The surface that the binder covered was a patch of beta strands and neighbouring loops, mixing acidic and nonpolar side chains, on a cold shock CspA family protein from Rhodospirillales. The binder was a nanobody, and both chains are numbered sequentially here, without an antibody scheme. Nothing was measured: the structures were predicted, and each outcome came from comparing computed interfaces.

Target: MSFIHEIDASAVEVSHDGGGYDSGDPDGETIDGVVKFFSVDKGFGFVTPDGGGKDVYVGSRALESSGLSVLDPGQRVRMLCRMGKKGPMAGKVELI

Starting nanobody: QVQLVESGGGLVQAGGSLRLSCAASGFTSSIKKMGWYRQAPGKEREFVAAISVKFGFTYYADSVKGRFTISRDNAKNTVYLQMNSLKPEDTAVYYCAVARSRDIRIPGNVDYWGQGTQVTVSS

A model of the two together, with the target as the first chain:
Amino acid sequence: MSFIHEIDASAVEVSHDGGGYDSGDPDGETIDGVVKFFSVDKGFGFVTPDGGGKDVYVGSRALESSGLSVLDPGQRVRMLCRMGKKGPMAGKVELI
Amino acid sequence: QVQLVESGGGLVQAGGSLRLSCAASGFTSSIKKMGWYRQAPGKEREFVAAISVKFGFTYYADSVKGRFTISRDNAKNTVYLQMNSLKPEDTAVYYCAVARSRDIRIPGNVDYWGQGTQVTVSS
């Protein structure tokens, strides 16, 4: 028995804004954090995780797929994170 | 076979420091998170600290924030817990914990436990 979801995942390749939001790890990590900034003009921002570690990249695509369009500094968020080329990046974002 | 080997426990006076280590071996697949729990006499086992192997995120229980620091040797599947400014209420058996796929801060998600190392903080 095997399902071919791995083959389908190969079609979701790569963006320049973080080198891909899904590095093939289906077990993303959920963390809470505080928005550092978000630039609508540049289409990205960063979130500082509550427990420490690297800031988390948030692209406009992740916001749009989460039903959001913008983040303001100081907002608290919950994020499903994946590893991108330059570090952790959000795939799903929820205001909390 | 999977093994978690803890070391560094012992007796220390309040205000002192200890460094625990946990070496993980025998894993054939990726470890997602490594961390520490503790259990004081008569109390439930409680989360202390963890580090995400892939992401590098660190997590701490509120009671230890600012005093304990978790770190990891990427090359050796070894996690460390630097415990500073120790208090008598930190006295407990400290257990290394590994989670392969789920949130390690929930004890039911822990896949492997160490045997524990005693930390005793005297006043």
């Amino acid at each position: 028995m095997s399902f071919i979801h791995e083959i389908d995942a190969s079609a979701v390749e790569v963006s320049h804004d973080g080198g891909g939001y899904d590095s093939g790890d289906p077990d993303g990590e959920t963390i809470d954090g505080v928005v550092k900034f978000f630039s609508v003009d540049k289409g990205f921002g960063f979130v500082t995780p509550d427990g420490g570690g690297k800031d988390v990249y948030v692209g406009s695509r992740a916001l749009e797929s989460s039903g959001l369009s913008v983040l303001d500094p100081g907002q608290r968020v919950r994020m499903l994170c994946r590893m991108g080329k330059k570090g952790p990046m959000a795939g799903k974002v929820e205001l909390i | 076979q999977v093994q978690l080997v803890e070391s560094g426990g012992g007796l220390v006076q309040a205000g002192g420091s200890l460094r625990l280590s946990c070496a993980a071996s025998g894993f054939t697949s990726s470890i997602k998170k490594m961390g520490w729990y503790r259990q004081a006499p008569g109390k439930e086992r409680e989360f202390v600290a963890a580090i995400s192997v892939k992401f590098g995120f660190t997590y701490y229980a509120d009671s230890v924030k600012g005093r304990f620091t978790i770190s990891r040797d990427n090359a050796k599947n070894t996690v460390y817990l630097q415990m500073n400014s120790l208090k008598p209420e930190d006295t407990a058996v400290y257990y290394c914990a590994v989670a392969r796929s789920r949130d390690i801060r929930i004890p039911g998600n822990v896949d492997y436990w160490g045997q524990g190392t005693q930390v005793t903080v005297s006043s």

The starting design served as the current lead until a variant beat it. Every mutation was in the binder, and the residues it is described as touching belong to the target.

The first trial changed serine 52 to threonine and tyrosine 59 to phenylalanine, both in CDR2. Each old residue hydrogen bonded to the target's Glu29, and Tyr59 also leaned on Ile31. With these mutations, the binder was predicted to bind worse. No reliable pose emerged; the lost tyrosine hydroxyl or threonine's extra methyl could have been responsible.

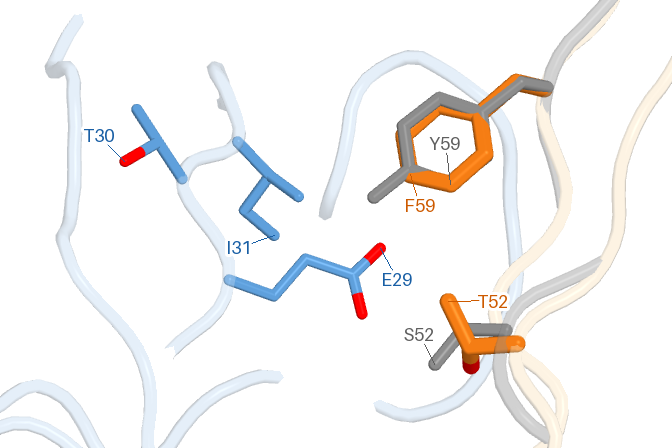
Serine 52 to threonine and tyrosine 59 to phenylalanine, overlaid on the earlier pose near Glu29 and Ile31, with old side chains gray, new ones orange and target residues blue. Here and below, any dashes link polar atoms that lie close in one sampled model; the discussion ignores those that don't recur across predictions.

Trial 2 changed phenylalanine 55 to tyrosine and phenylalanine 57 to tryptophan. Both CDR2 rings lay against Glu29, Cys81 and Pro88, with Phe55 also reaching Arg82 and Met83, and Phe57 reaching Ile31, Pro49 and Val56. Together, the mutations compromised predicted affinity. The binder could not be placed confidently, perhaps because larger, more polar rings fitted this largely nonpolar patch poorly.

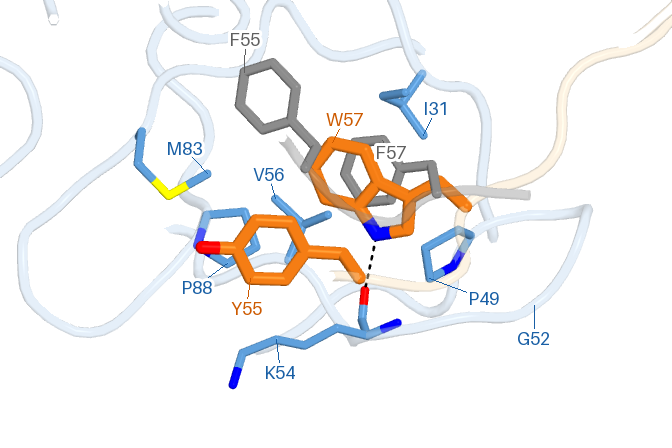
Phenylalanine 55 to tyrosine and phenylalanine 57 to tryptophan, near Ile31, Pro49, Met83 and Pro88.

Trial 3 changed serine 101 to arginine, at a CDR3 position with no consistent target contact. Against the current lead, this variant won on predicted affinity and took its place. The arginine made no lasting contact either, so the contacts did not explain the gain, though longer-range attraction to the acidic surface was a possibility.

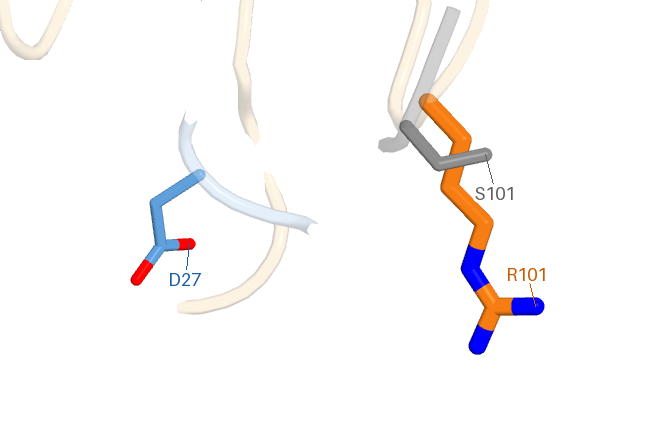
Serine 101 to arginine, shown with the target's Asp27.

Trial 4 changed lysine 54 to serine and tyrosine 59 to arginine. In the current lead, CDR2's Lys54 formed a salt bridge with Asp27 and touched Met83, while Tyr59 engaged Glu29 and Ile31. Grafting on the pair greatly loosened the predicted grip, leaving no trustworthy pose. Losing either the salt bridge or the aromatic ring might have done it.

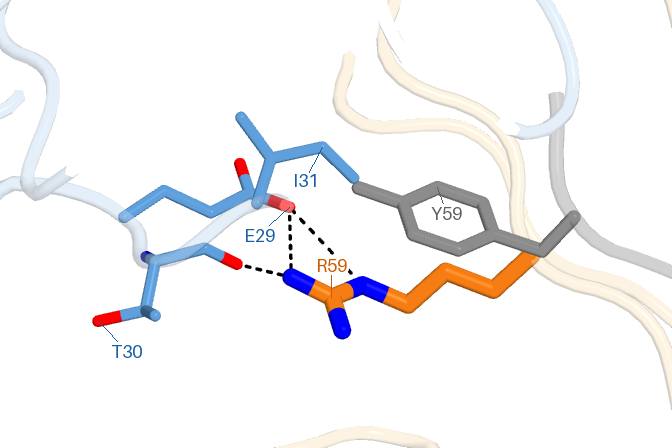
Tyrosine 59 to arginine, beside Glu29, Thr30 and Ile31.

Trial 5 changed only phenylalanine 55 to tyrosine, in the ring lying across Glu29, Cys81 to Met83, and Pro88. With this mutation, the binder was expected to bind far worse. Its placement became uncertain, suggesting that the site had little room, or no good partner, for an added hydroxyl.

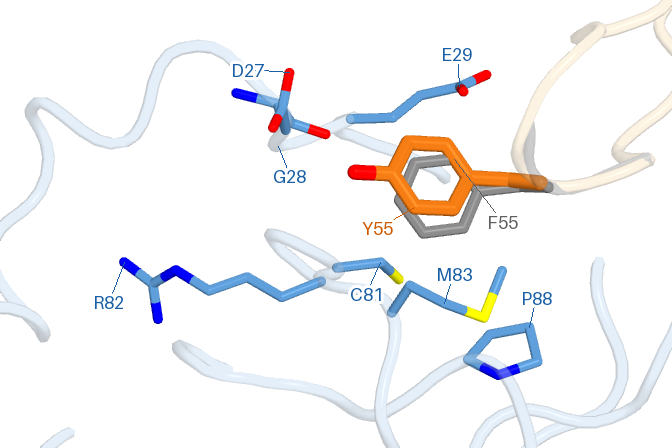
Phenylalanine 55 to tyrosine, overlaid on the earlier pose near Glu29, Cys81, Met83 and Pro88.

Trial 6 changed phenylalanine 55 to aspartate, on that same patch, and threonine 58 to alanine. Thr58, also in CDR2, hydrogen bonded to the backbone of Gly51 and, through its own backbone, to Gly52. Introducing both severely compromised computed affinity, and no pose was convincing. A carboxylate near Glu29 was plausibly unwelcome, but the alanine may have contributed.

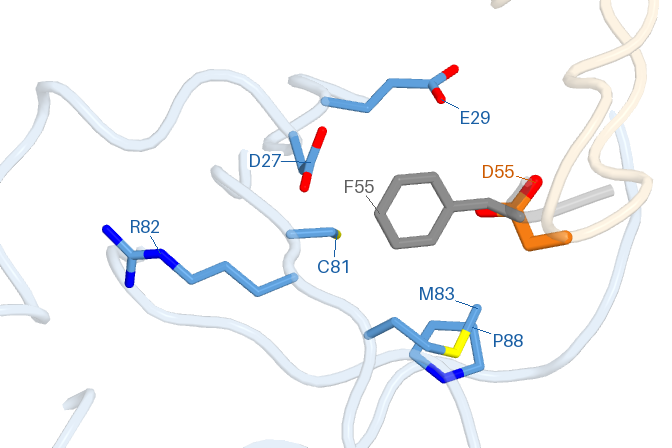
Phenylalanine 55 to aspartate, overlaid on the earlier pose near Asp27, Glu29 and Met83.

Trial 7 changed serine 52 to tyrosine, replacing a short hydrogen bond donor to Glu29. Against the current lead, the variant lost heavily on predicted affinity. It had no well-defined pose, probably because a large ring could not fit where the serine had sat.

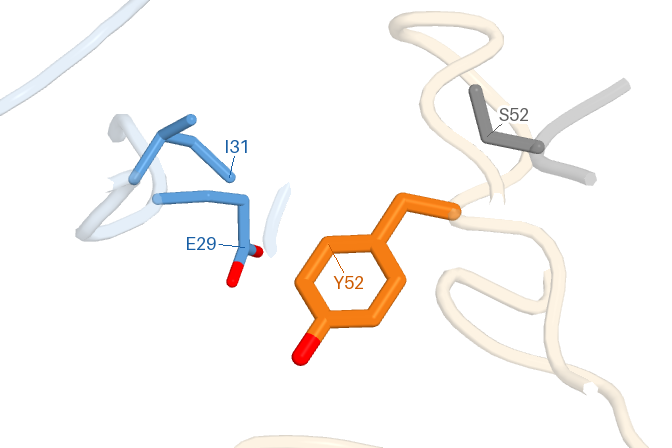
Serine 52 to tyrosine, beside Glu29 and Ile31.

Trial 8 changed serine 52 to isoleucine, at the same Glu29 contact. This graft sharply loosened the modelled grip, again without a dependable pose. A branched hydrocarbon offers a carboxylate no hydrogen bond and may also have crowded it.

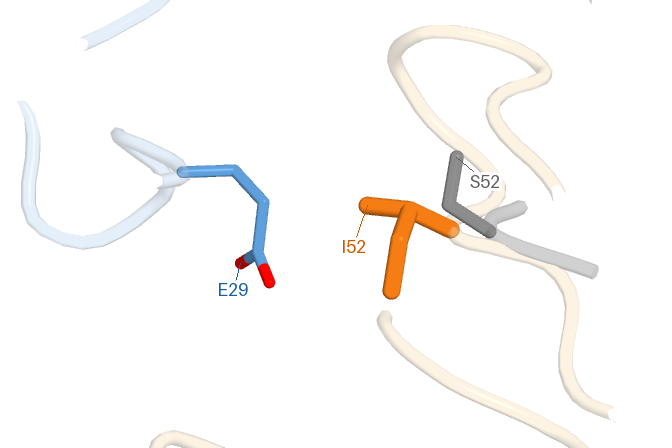
Serine 52 to isoleucine, beside Glu29.

Trial 9 combined serine 52 to threonine with phenylalanine 55 to tryptophan, altering the Glu29 bond and the ring against Met83 and Pro88. With both in place, binding was predicted to be much worse, and the docking was unresolved. Each mutation preserved the general chemistry while adding bulk, which hinted at a tight fit at one position or both.

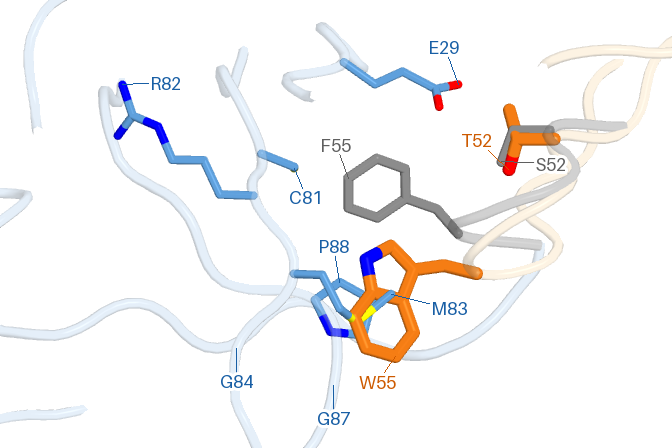
Serine 52 to threonine and phenylalanine 55 to tryptophan, overlaid on the earlier pose near Glu29, Met83 and Pro88.

Trial 10 changed phenylalanine 57 to tyrosine and tyrosine 59 to glutamine. Both old rings touched Ile31 and Glu29, with Phe57 extending to Pro49, Val56, Cys81 and Pro88. The pair left predicted affinity badly compromised and the pose in doubt. A hydroxyl among nonpolar neighbours or the missing ring at 59 could each have been costly.

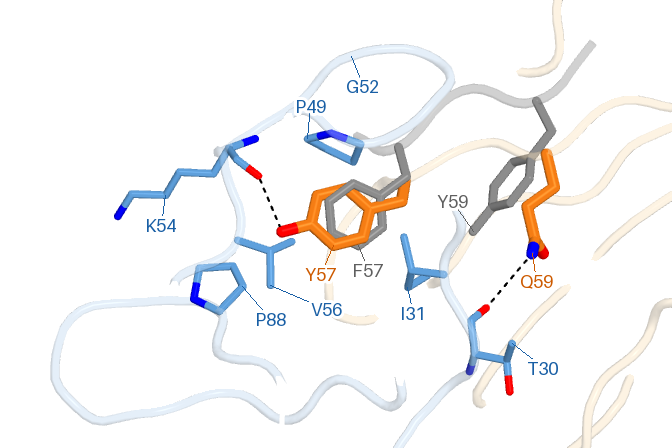
Phenylalanine 57 to tyrosine and tyrosine 59 to glutamine, near Ile31, Pro49 and Val56.

Trial 11 changed phenylalanine 55 to leucine and glycine 56 to asparagine. Phe55 covered the patch around Met83, while its neighbour only grazed the target's Gly52 and Gly53. The variant fell far behind the current lead on computed affinity, with no credible placement. Leucine may have lacked the necessary flat face, or the CDR2 turn may have needed glycine's flexibility.

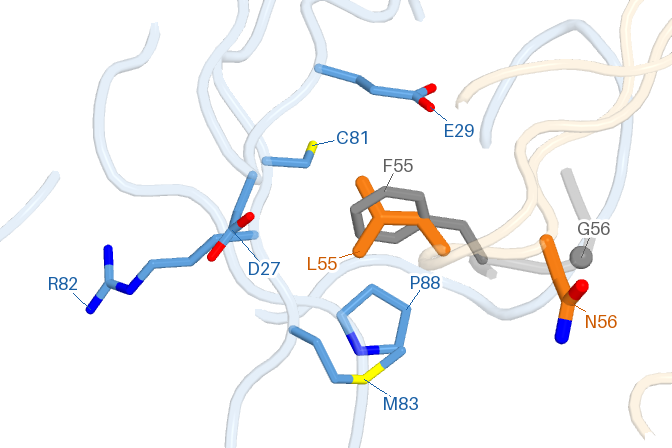
Phenylalanine 55 to leucine and glycine 56 to asparagine, with Glu29, Cys81, Met83 and Pro88.

Trial 12 changed serine 52 to glycine, removing the side chain that bonded to Glu29. Grafted onto the current lead, it greatly weakened the predicted grip, and no pose was secure. Crowding could not explain this, so serine's hydroxyl, or its steadying of the loop, probably mattered too.

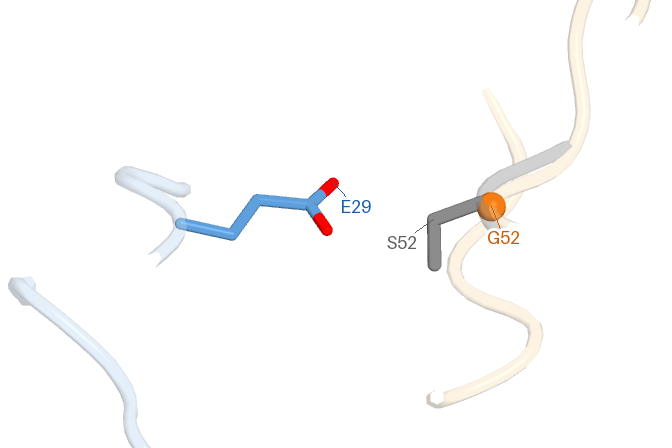
Serine 52 to glycine, overlaid on the earlier pose beside Glu29.

Trial 13 changed threonine 58 to methionine and arginine 102 to tyrosine. Thr58 bonded to the Gly51 and Gly52 backbone, whereas Arg102 in CDR3 had no regular partner. With these mutations, the binder was predicted to bind better, and it became the current lead. In a shifted pose, Met58 rested on Gly52, Tyr102 met the target's Tyr21, and the binder's framework Tyr60 reached Gly51. Added packing seemed to outweigh the lost hydrogen bonds, though neither mutation could be credited alone.

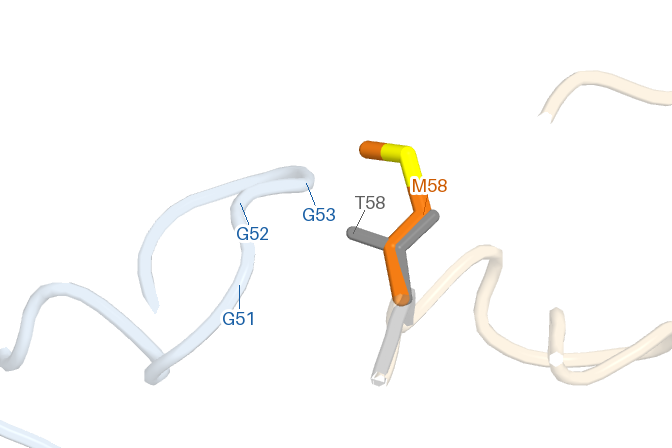
Threonine 58 to methionine near Gly51, Gly52 and Gly53, with the old binder overlaid on the new pose.

Trial 14 changed lysine 33 to glutamine in CDR1 and glycine 108 to glutamate in CDR3. Lys33 lay against Glu29 and formed a salt bridge with it; Gly108 had no persistent contact. Introducing both improved predicted affinity, and both were carried forward. Gln33 hydrogen bonded to Glu29 and still lay against it, while Glu108 found no steady partner. The pose moved again: the binder's Lys32 bonded to the Pro26 backbone, Tyr102 met Pro26 and Arg105 met Tyr21, while Phe55 left Gly28. The gain may have come from this wider rearrangement.

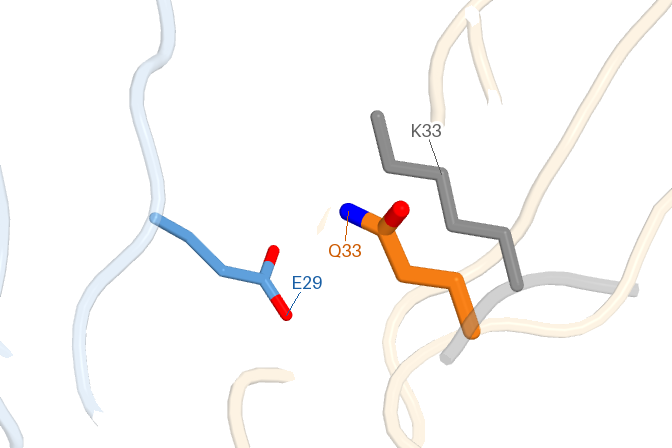
Lysine 33 to glutamine, beside Glu29.

Trial 15 changed tyrosine 59 to aspartate and tyrosine 102 to histidine. Tyr59 now bonded to Glu29 and the Thr30 backbone while touching Ile31, and Tyr102 rested on Gly24 and Pro26. Against the current lead, the variant lost badly on predicted affinity. Asp59 merely brushed Gly51, His102 had no stable contact, and the binder's Lys32 traded its backbone bonds for a salt bridge with Asp22. Losing both rings' contacts and bringing an acid near Glu29 were likely causes.

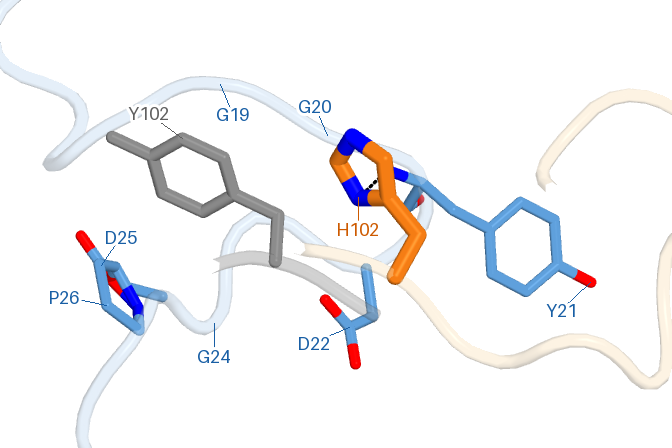
Tyrosine 102 to histidine, near Tyr21, Gly24 and Pro26.

Trial 16 changed serine 52 to histidine and phenylalanine 55 to valine, at the Glu29 bond and the patch around Met83. Grafting them on greatly loosened the computed grip, and the binder found no reliable position. Histidine was perhaps too large for one site, or valine too small for the other.

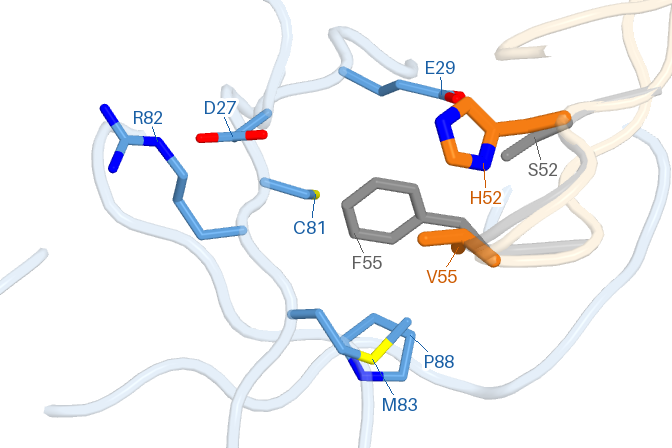
Serine 52 to histidine and phenylalanine 55 to valine, overlaid on the earlier pose near Glu29, Met83 and Pro88.

Trial 17 changed arginine 101 to tryptophan and aspartate 103 to leucine in CDR3. Arg101 just skimmed Asp25 and Pro26, and Asp103 lay against Tyr21. With these mutations, the binder was expected to bind far worse. Trp101 hardly reached Asp22, while Leu103 contacted Gly20 through Asp22 and made a backbone hydrogen bond to the latter. However, the pose shifted, and the binder's Lys32 and Gln33 lost their packing against Glu29, which the new contacts apparently could not offset.

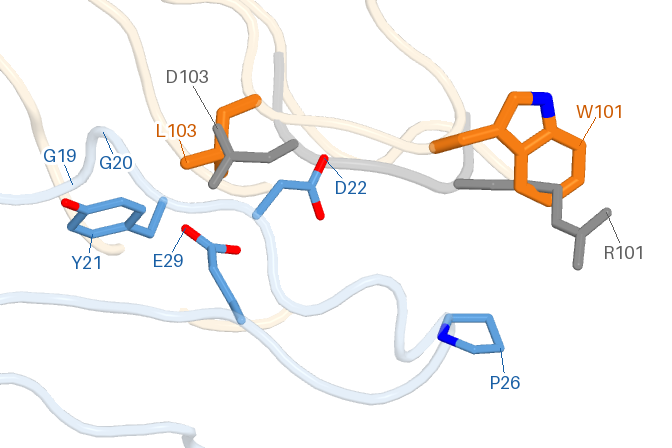
Arginine 101 to tryptophan and aspartate 103 to leucine, near Tyr21, Asp22 and Pro26.

Trial 18 changed serine 52 to alanine and tyrosine 59 to phenylalanine, removing two hydroxyls at positions bonded to Glu29. The pair compromised predicted affinity. Ala52 still touched Glu29 and Phe59 still touched Ile31, but their hydrogen bonds were gone, including the one to Thr30. A new salt bridge from the binder's Lys32 to Glu29 did not rescue the design, suggesting that one or both hydroxyls were valuable.

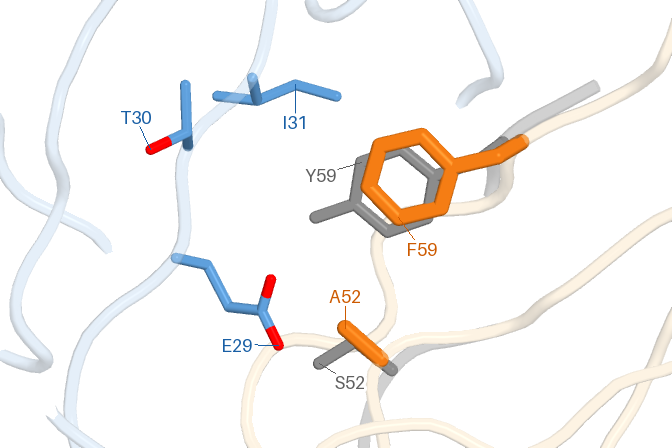
Serine 52 to alanine and tyrosine 59 to phenylalanine, beside Glu29, Thr30 and Ile31.

Trial 19 changed aspartate 103 to methionine, at the Tyr21 contact. Against the current lead, the variant lost on predicted affinity. Met103 kept that contact, but the pose shifted: Tyr102 reached Gly28 and Glu29, while Lys32 and Gln33 stopped packing against Glu29. As with leucine, a nonpolar residue here may have drawn CDR1 out of position.

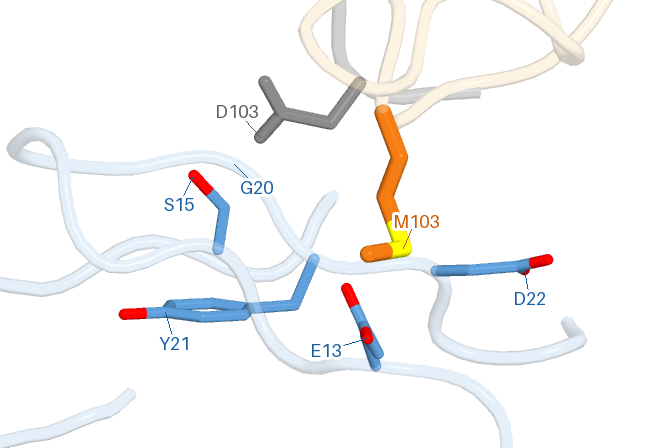
Aspartate 103 to methionine, near Gly20, Tyr21 and Asp22.

The best design was therefore the one from trial 14, carrying glutamine 33, methionine 58, arginine 101, tyrosine 102 and glutamate 108. It was predicted to bind far better than the start, although its modelled interface was only moderately confident.

Final nanobody: QVQLVESGGGLVQAGGSLRLSCAASGFTSSIKQMGWYRQAPGKEREFVAAISVKFGFMYYADSVKGRFTISRDNAKNTVYLQMNSLKPEDTAVYYCAVARRYDIRIPENVDYWGQGTQVTVSS

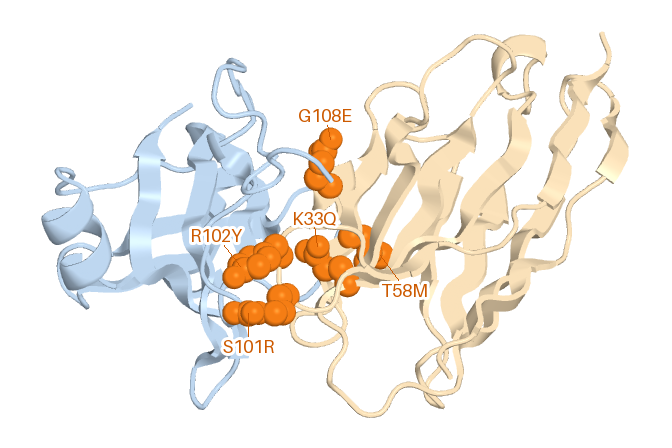
The whole final complex, with the target pale blue, the binder pale orange and side chains that differ from the start as orange spheres.

For this target, the predictions favored surrounding Glu29 with neutral hydrogen bond donors: a small serine at binder position 52, tyrosine at 59 and, in the best design, glutamine at 33. They favored phenylalanines at 55 and 57 over the patch formed by Ile31, Pro49, Val56, Cys81, Met83 and Pro88, though 57 was never varied alone. Around that core, the preferred design had Lys32 bonded to the target's backbone, Lys54 against Met83, Met58 on the Gly51 loop, Tyr102 on Pro26, and Arg101 for reasons that stayed unclear. The changes to avoid, by these predictions, were resizing position 52, enlarging, shrinking or adding polarity to the phenylalanines, replacing Tyr59, and putting a nonpolar side chain in place of Asp103.